# Designing a minibinder against a Brevundimonas DUF86 protein

The target is a DUF86 domain-containing protein from Brevundimonas.

Target sequence: MPLLSERDDDLALLDVMIEALDKVARYTAEVTADQFLASTLVQDAVALNFLVVGECANQLSNDAKMQAGDAPWPRIISLRNRIAHGYQFVDRLTIFGLAIEDADVLRATLGALRTELEAN

Starting binder sequence: SAKDRAFREAVRIAGKVQDEEDELGSPRKRAKLLRDAKDRFEEVVEVYEDEGGSEEALEYLRSAVDSLAEMAEAEEEAQ

This is the structural model for those sequences.
């Protein structure tokens, strides 16, 4: 059973991640691929939200990550590393694809994890 | 452009946080990196504001920057 401070830290990290993913999904739902490619502001906003998600994932306890073993933790962290270490080389359509295809699924997975952690 | 270089530099600074996590680094060093990155991102936000960028996209960018500040505060409290 995790310590109360560890659980509270994990819950706070999950809240940040869920909010960031919700914003990515909602904002990109109204944007076409062409519009995304035309706006460095939108690209930067989405990329920074993914960076935050990946950094939070790095800080989550191993117990929390094990409970959501279905979540693609290595991919989330790898995206964060790519953005942090070589943003100019990251394919913008790859970022867009993650935003429109994966953000909602990941948000739902993390929401379920949050509910599990909160109940214990 | 200058804001593209600033954004790339800010993400590079934020990227160093994991390096400090894997060694004898400290919450203080990670907090400083997060604050430095946040300050650089705020400069980028100001440039986009001056250019008249979409208010919705600006809000999403600001929200992510605020999250970095919250993470820096959490690292400082771990001291």
């Amino acid at each position: 059973m995790p310590l109360l401070s560890e659980r509270d830290d994990d819950l706070a990290l999950l809240d940040v991640m869920i909010e960031a993913l919700d914003k990515v999904a909602r904002y990109t739902a109204e944007v076409t691929a062409d519009q995304f490619l035309a706006s460095t502001l939108v690209q930067d906003a989405v990329a920074l939200n993914f960076l935050v998600v990946g950094e939070c994932a790095n800080q989550l306890s191993n117990d929390a990550k094990m409970q959501a073993g279905d979540a693609p933790w290595p991919r989330i962290i790898s995206l964060r590393n790519r953005i942090a270490h070589g943003y100019q080389f990251v394919d913008r359509l790859t970022i867009f694809g993650l935003a429109i295809e994966d953000a909602d699924v990941l948000r739902a997975t993390l929401g379920a994890l949050r509910t599990e952690l909160e109940a214990n | 452009s200058a804001k593209d270089r600033a954004f790339r530099e800010a993400v590079r600074i934020a990227g160093k946080v994991q390096d400090e996590e894997d060694e004898l680094g400290s919450p203080r060093k990670r907090a400083k990196l997060l604050r430095d990155a946040k300050d650089r991102f705020e400069e980028v936000v100001e440039v986009y504001e001056d250019e008249g960028g979409s208010e919705e996209a600006l809000e999403y960018l600001r929200s992510a920057v605020d999250s970095l500040a919250e993470m820096a505060e959490a690292e400082e409290e771990a001291q």

Every structure and binding outcome here comes from prediction, not from measurement.

## 1. Tyr60 and Ala64

Are the binder edits Tyr60 to Trp and Ala64 to Ile predicted to help or harm binding? They harm it greatly, leaving no reliable bound structure. In the binder's third helix, Tyr60 lies against the target's Lys23 and Tyr27, and Ala64 against its Leu48 and Asn49. Both replacements are larger, so crowding is a plausible cause, though either edit could be responsible.

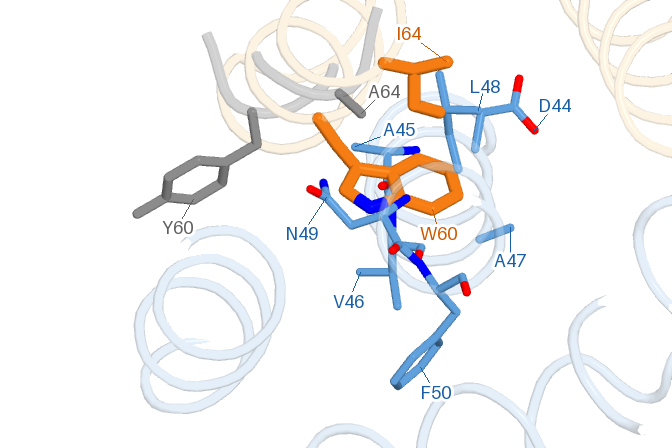
Tyr60 to Trp and Ala64 to Ile near the target's Ala45, Leu48 and Asn49, with old side chains gray, new ones orange and target residues blue. In every panel, a dashed line is a polar contact in that particular model; only those that persist from model to model count as bonds in the text.

## 2. Phe7 and Val17

Which way would Phe7 to Arg and Val17 to Tyr move predicted binding? Far downward, with no dependable placement of the binder. Both sit in its first helix, where Phe7 rests on the target's Asp44 and Tyr87 and Val17 grazes its Glu55. Arginine could in principle pair with Asp44, but it gives up a flat, nonpolar ring that may matter more.

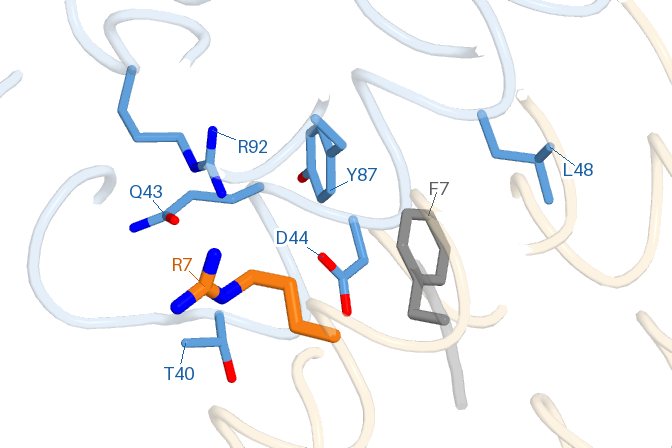
Phe7 to Arg near the target's Asp44 and Tyr87.

## 3. Val17 and Ser54

Is the variant with Val17 to Gln and Ser54 to Ile predicted to bind more strongly or more weakly? Much more weakly, and its position is uncertain. Val17 only brushes the target's Glu55, as the loop residue Ser54 does the target's Tyr27 and Leu41. Such light contacts do not explain so large a loss.

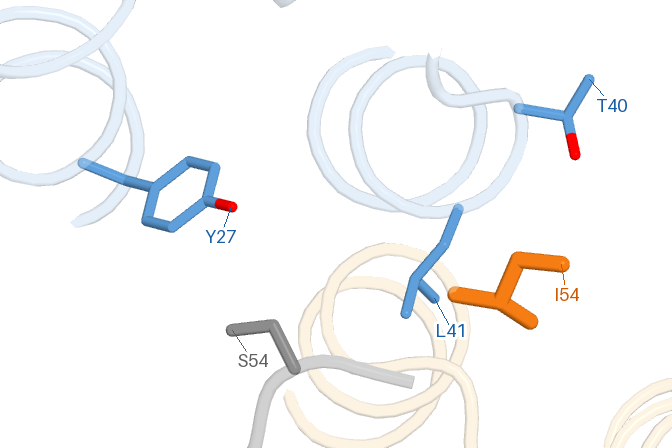
Ser54 to Ile near the target's Tyr27 and Leu41.

## 4. Phe41 and Leu68

Do Phe41 to Met and Leu68 to Ile help or harm modelled binding? They harm it badly. Phe41, in the binder's second helix, originally meets the target's Leu48, and Leu68, in the third, meets its Val52. The variant docks differently, with Met41 skimming the target's Leu93 and Ile68 against its Val90. Both replacements are hydrophobic, which suggests that shape matters too.

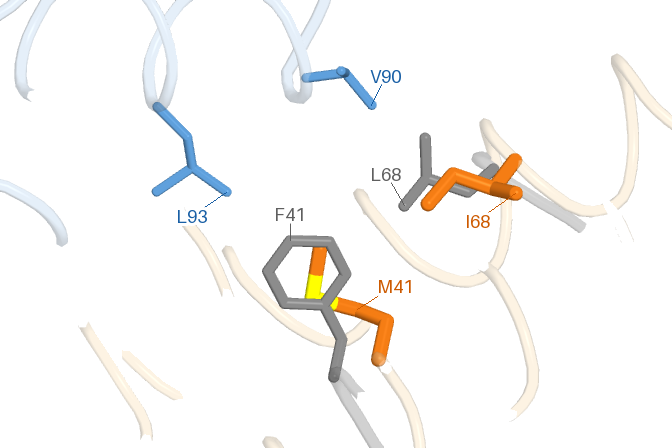
Leu68 to Ile and Phe41 to Met with the target's Val90 and Leu93.

## 5. Ala14 and Ala57

In what direction would Ala14 to Ser and Ala57 to Leu shift expected binding? Sharply downward, with no credible complex. Ala14, in the first helix, hydrogen-bonds to the target's Arg80 through backbone, which serine need not prevent. Ala57, in the third, nestles against the target's Tyr27 and Leu41, where leucine may not fit.

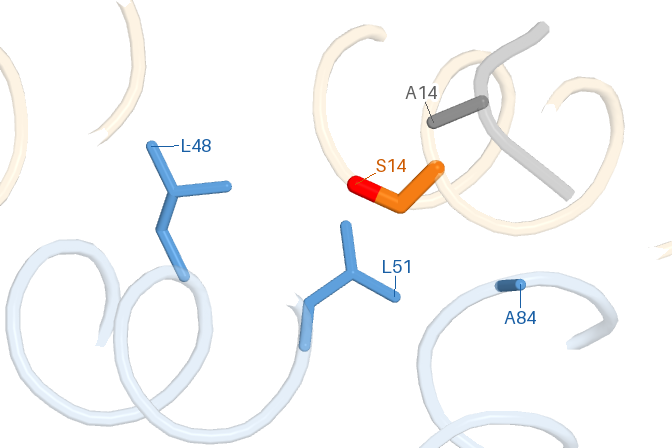
Ala14 to Ser near the target's Leu48, Leu51 and Ala84.

## 6. Ala64 and Met71

Are Ala64 to Val and Met71 to Leu predicted to strengthen or weaken binding? They weaken it, and the binder changes position. Ala64 starts beside the target's Leu48 and Asn49, and Met71 along its Glu55 and Cys56. Afterward, both new side chains touch the target's Phe89, and Leu71 also reaches its Tyr87. Branched side chains may fit the original site less well than a small alanine and a flexible methionine.

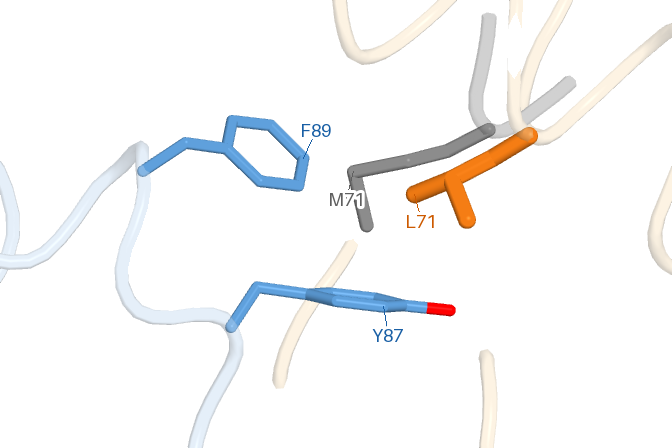
Met71 to Leu with the target's Tyr87 and Phe89.

## 7. Phe41 and Leu68

Would Phe41 to Leu and Leu68 to Gln help or harm binding in the prediction? They harm it severely. The binder docks another way and gives up these positions' contacts with the target's Leu48 and Val52. Leu41 finds no lasting partner, and Gln68 just grazes the target's Val90. As in trial 4, the original pair seems to suit this nonpolar patch better.

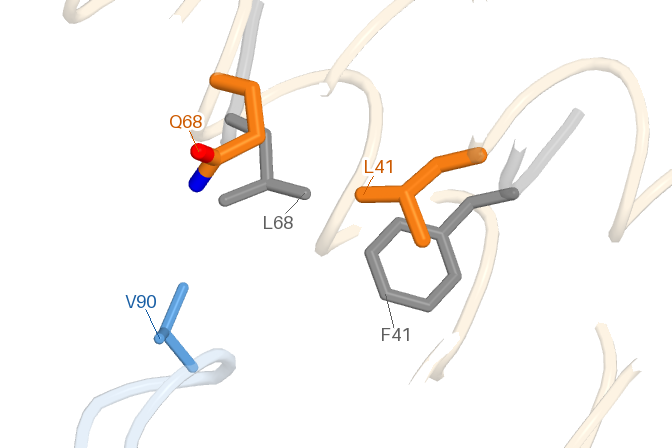
Leu68 to Gln and Phe41 to Leu with the target's Val90.

## 8. Lys3 and Glu56

Where would Lys3 to Asp and Glu56 to Gly take predicted binding? Far downward, with no trustworthy docking. Lys3, near the binder's start, brushes the target's Thr40, while Glu56 leans on its Tyr27. Glycine may loosen the third helix, and aspartate adds negative charge near the binder's Asp4, already close to the target's Asp44.

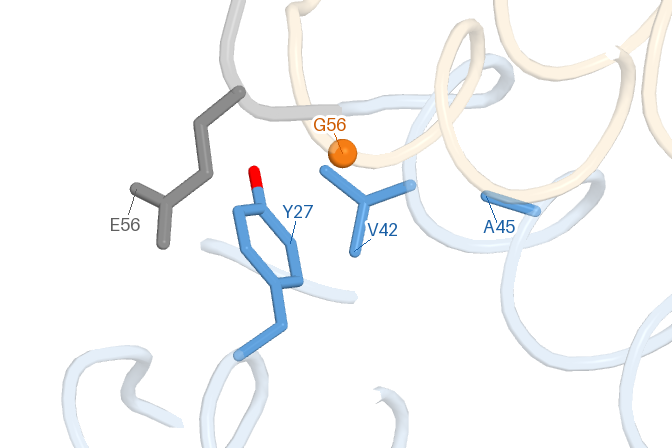
Glu56 to Gly near the target's Tyr27, Val42 and Ala45.

## 9. Ala2 and Phe7

Should we expect stronger or weaker binding from Ala2 to Leu and Phe7 to Leu? Much weaker, as the prediction cannot place the binder reliably. Ala2 has no consistent partner, whereas Phe7 covers the target's Asp44 and Tyr87. A charged and a nonpolar replacement have now both fared poorly, hinting that the ring matters, though neither is tested alone.

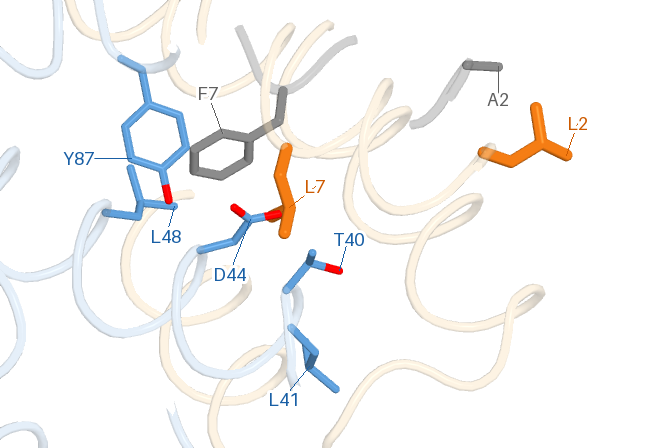
Phe7 to Leu and Ala2 to Leu near the target's Thr40, Asp44 and Tyr87.

## 10. Ala57 and Met71

Do Ala57 to Phe and Met71 to Asn help or harm computed binding? They harm it greatly, and no clear complex emerges. Phenylalanine needs far more room than Ala57 occupies beside the target's Tyr27 and Leu41. Asparagine, short and polar, probably cannot reproduce the way Met71 stretches across the target's Glu55 and Cys56.

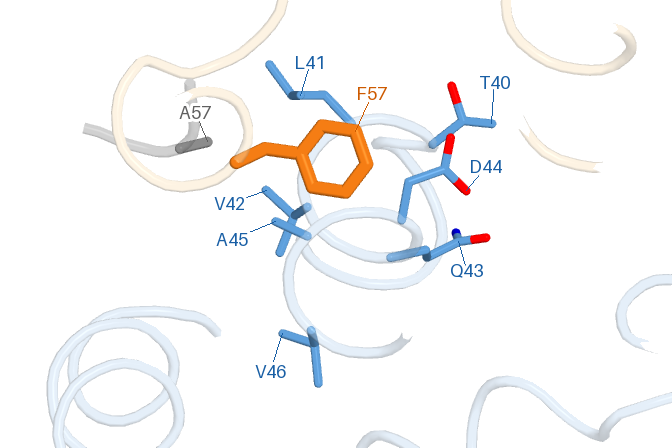
Ala57 to Phe near the target's Leu41, Val42 and Ala45.

## 11. Arg12 and Val17

In what direction would Arg12 to His and Val17 to Thr move modelled binding? Steeply downward, leaving the bound arrangement unresolved. Arg12, in the first helix, only skims the target's Ala84, and Val17 its Glu55. Threonine keeps valine's shape while adding polarity, and histidine is mostly uncharged, but the contacts offer no clear explanation.

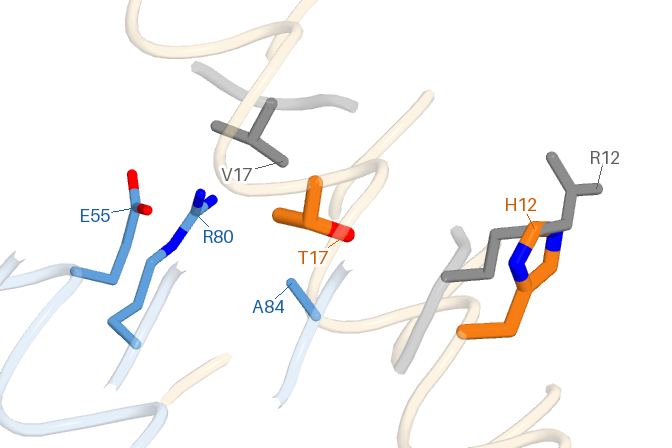
Val17 to Thr and Arg12 to His near the target's Glu55, Arg80 and Ala84.

## 12. Phe41 and Leu58

Are Phe41 to Leu and Leu58 to Trp predicted to strengthen or weaken binding? They weaken it drastically, with no convincing docked structure. Leucine offers the target's Leu48 less surface than Phe41 does, while tryptophan may overfill the place where the binder's Leu58 meets the target's Leu41. Either could upset the fit.

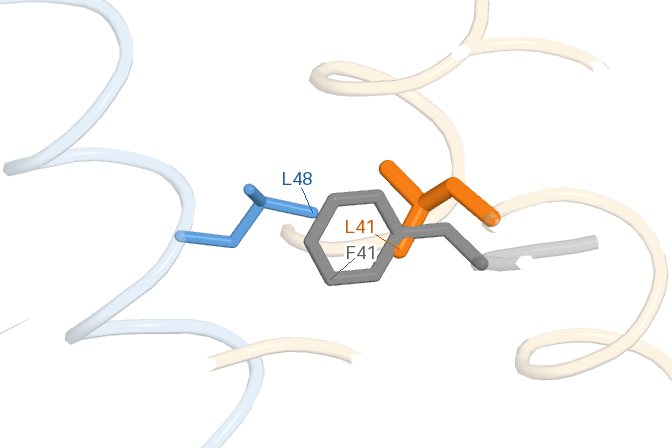
Phe41 to Leu near the target's Leu48.

## 13. Gln18 and Ala57

Are Gln18 to Ser and Ala57 to Val expected to help or harm binding? They harm it badly, and the binder's placement becomes unreliable. Gln18, in a loop, hydrogen-bonds to the target's Asn58, which serine may be too short to reach. Valine is another enlargement of Ala57 beside the target's Tyr27 and Leu41, again suggesting little spare room.

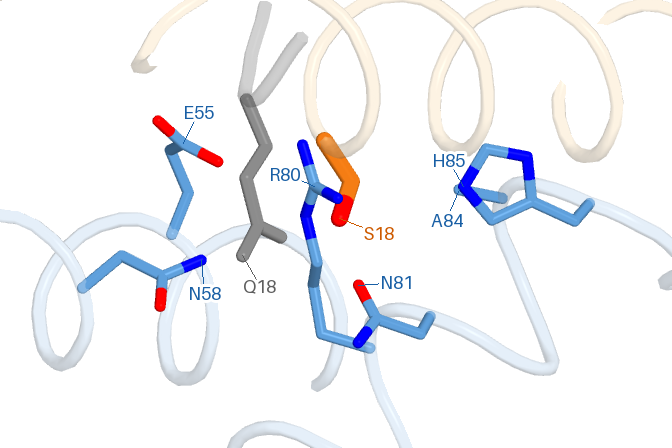
Gln18 to Ser near the target's Glu55, Asn58 and Arg80.

## 14. Ser63 and Glu70

Which way would Ser63 to Asp and Glu70 to Gln move predicted binding? Upward, and this variant becomes the best design so far. Both positions lie in the third helix. Ser63 hydrogen-bonds to the target's Lys23; Asp63 forms salt bridges with its Lys23 and Arg26, and both touches and hydrogen-bonds to its Tyr27. A negative side chain plausibly suits this positive patch. Gln70 rests against the target's Val16, which Glu70 only grazes, and dropping the charge may ease its approach to the target's Glu19.

Elsewhere, the binder's Asp19 gains a salt bridge to the target's Arg80 and a hydrogen bond to its His85, and the binder's Arg30 bonds to the target's Gln59. The binder's Tyr48 and Glu56 give up some contact. Neither edit can be credited alone.

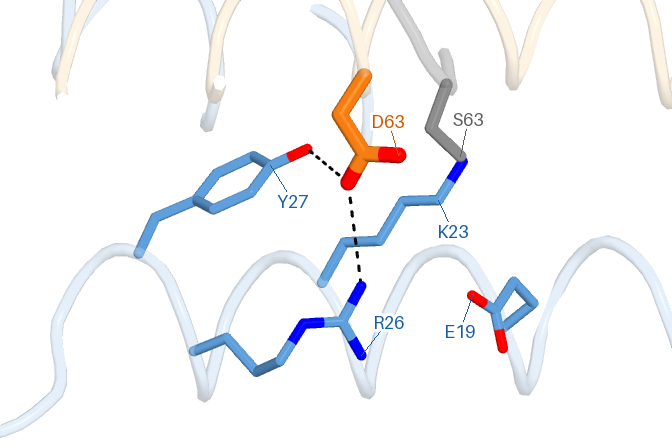
Ser63 to Asp with the target's Lys23, Arg26 and Tyr27.

## 15. Arg12 and Ala74

Is adding Arg12 to Lys and Ala74 to Tyr predicted to strengthen or weaken binding? It strengthens it, so both edits join the best design so far. Lys12 keeps arginine's charge and its faint contact with the target's Ala84. Near the end of the third helix, Ala74 reaches only the target's Ala12, whereas Tyr74 spreads over its Asp9, Ala12 and Leu13. That broader coverage is a likely contributor, though it is not tested alone.

The binder's Glu75 also gains a hydrogen bond to the target's Gln59 as Arg30 loses its own. The salt bridge from the binder's Asp19 disappears, as does the contact between its Val65 and the target's Leu48.

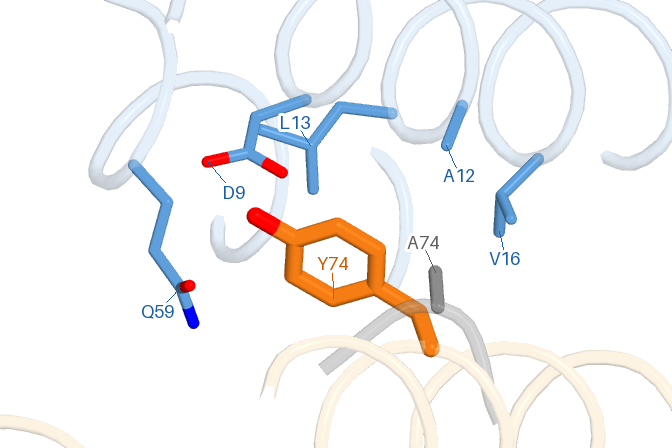
Ala74 to Tyr with the target's Asp9, Ala12 and Leu13.

## 16. Val17 and Arg30

Do Val17 to His and Arg30 to Leu help or harm modelled binding? They harm it greatly, yielding no dependable complex. Val17 now sits against the target's Glu55, while Arg30, in the second helix, only brushes its Gln59. Every replacement of Val17 is more polar, so a compact nonpolar residue may be preferred, though the accompanying edits cloud that inference.

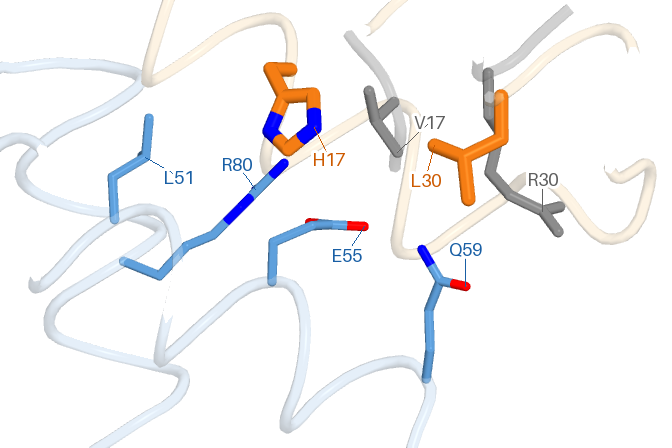
Val17 to His and Arg30 to Leu near the target's Glu55, Gln59 and Arg80.

## 17. Ala64 and Tyr74

In what direction would Ala64 to Glu and Tyr74 to Leu move expected binding? Far downward, with the binder's position left uncertain. Ala64 is tucked against the target's Ala45 and Leu48, with a backbone hydrogen bond to its Tyr27. Glutamate, like isoleucine and valine, may be too large there, and it brings a charge. Leucine probably covers less of the target's Asp9, Ala12 and Leu13 than Tyr74 does.

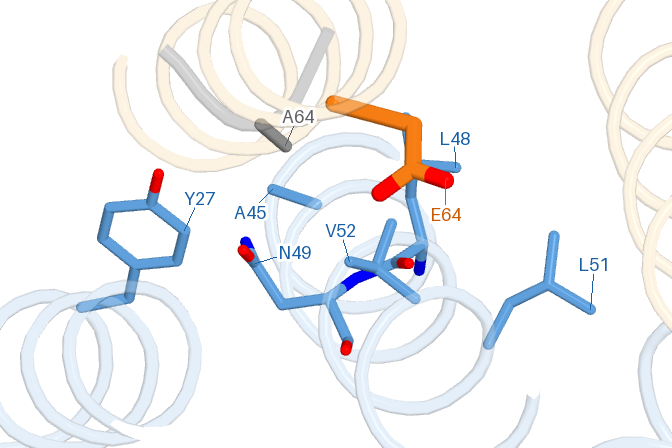
Ala64 to Glu near the target's Tyr27, Ala45 and Leu48.

## What the predictions favor

The best design overall comes from trial 15 and carries Arg12 to Lys, Ser63 to Asp, Glu70 to Gln and Ala74 to Tyr. It is predicted to bind far better than the starting design, with a confidently modelled interface.

Final binder sequence: SAKDRAFREAVKIAGKVQDEEDELGSPRKRAKLLRDAKDRFEEVVEVYEDEGGSEEALEYLRDAVDSLAQMAEYEEEAQ

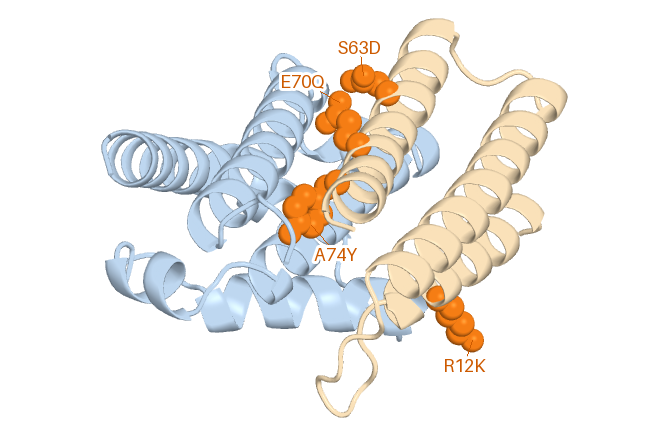
The final complex, with the target pale blue, the binder pale orange and side chains that differ from the start as orange spheres.

The predictions favor a nonpolar center, with the binder's Phe41, Leu58, Leu61 and Leu68 covering the target's Leu41, Ala45, Leu48 and Val52, and alanine at binder positions 57 and 64. A flexible Met71 lies along the target's Glu55 and Cys56, with a compact Val17 also against Glu55. Aromatic rings suit the surrounding surface: the binder's Phe7 at the target's Tyr87, Tyr60 at its Tyr27, and Tyr74 over its Asp9, Ala12 and Leu13.

Among polar contacts, they favor an acidic binder residue at 63, facing the target's Lys23 and Arg26. Hydrogen bonds complete the interface, from the binder's Tyr48 to the target's Thr40 and Asp44, Ser67 to its Lys23 and Asn49, Gln70 to its Glu19, and Glu75 to its Gln59.

They discourage enlarging the binder's Ala57 or Ala64, removing the rings of Phe7 or Phe41, making Val17 more polar, and replacing Leu68 or Met71. Because the edits come in pairs, each preference remains an inference.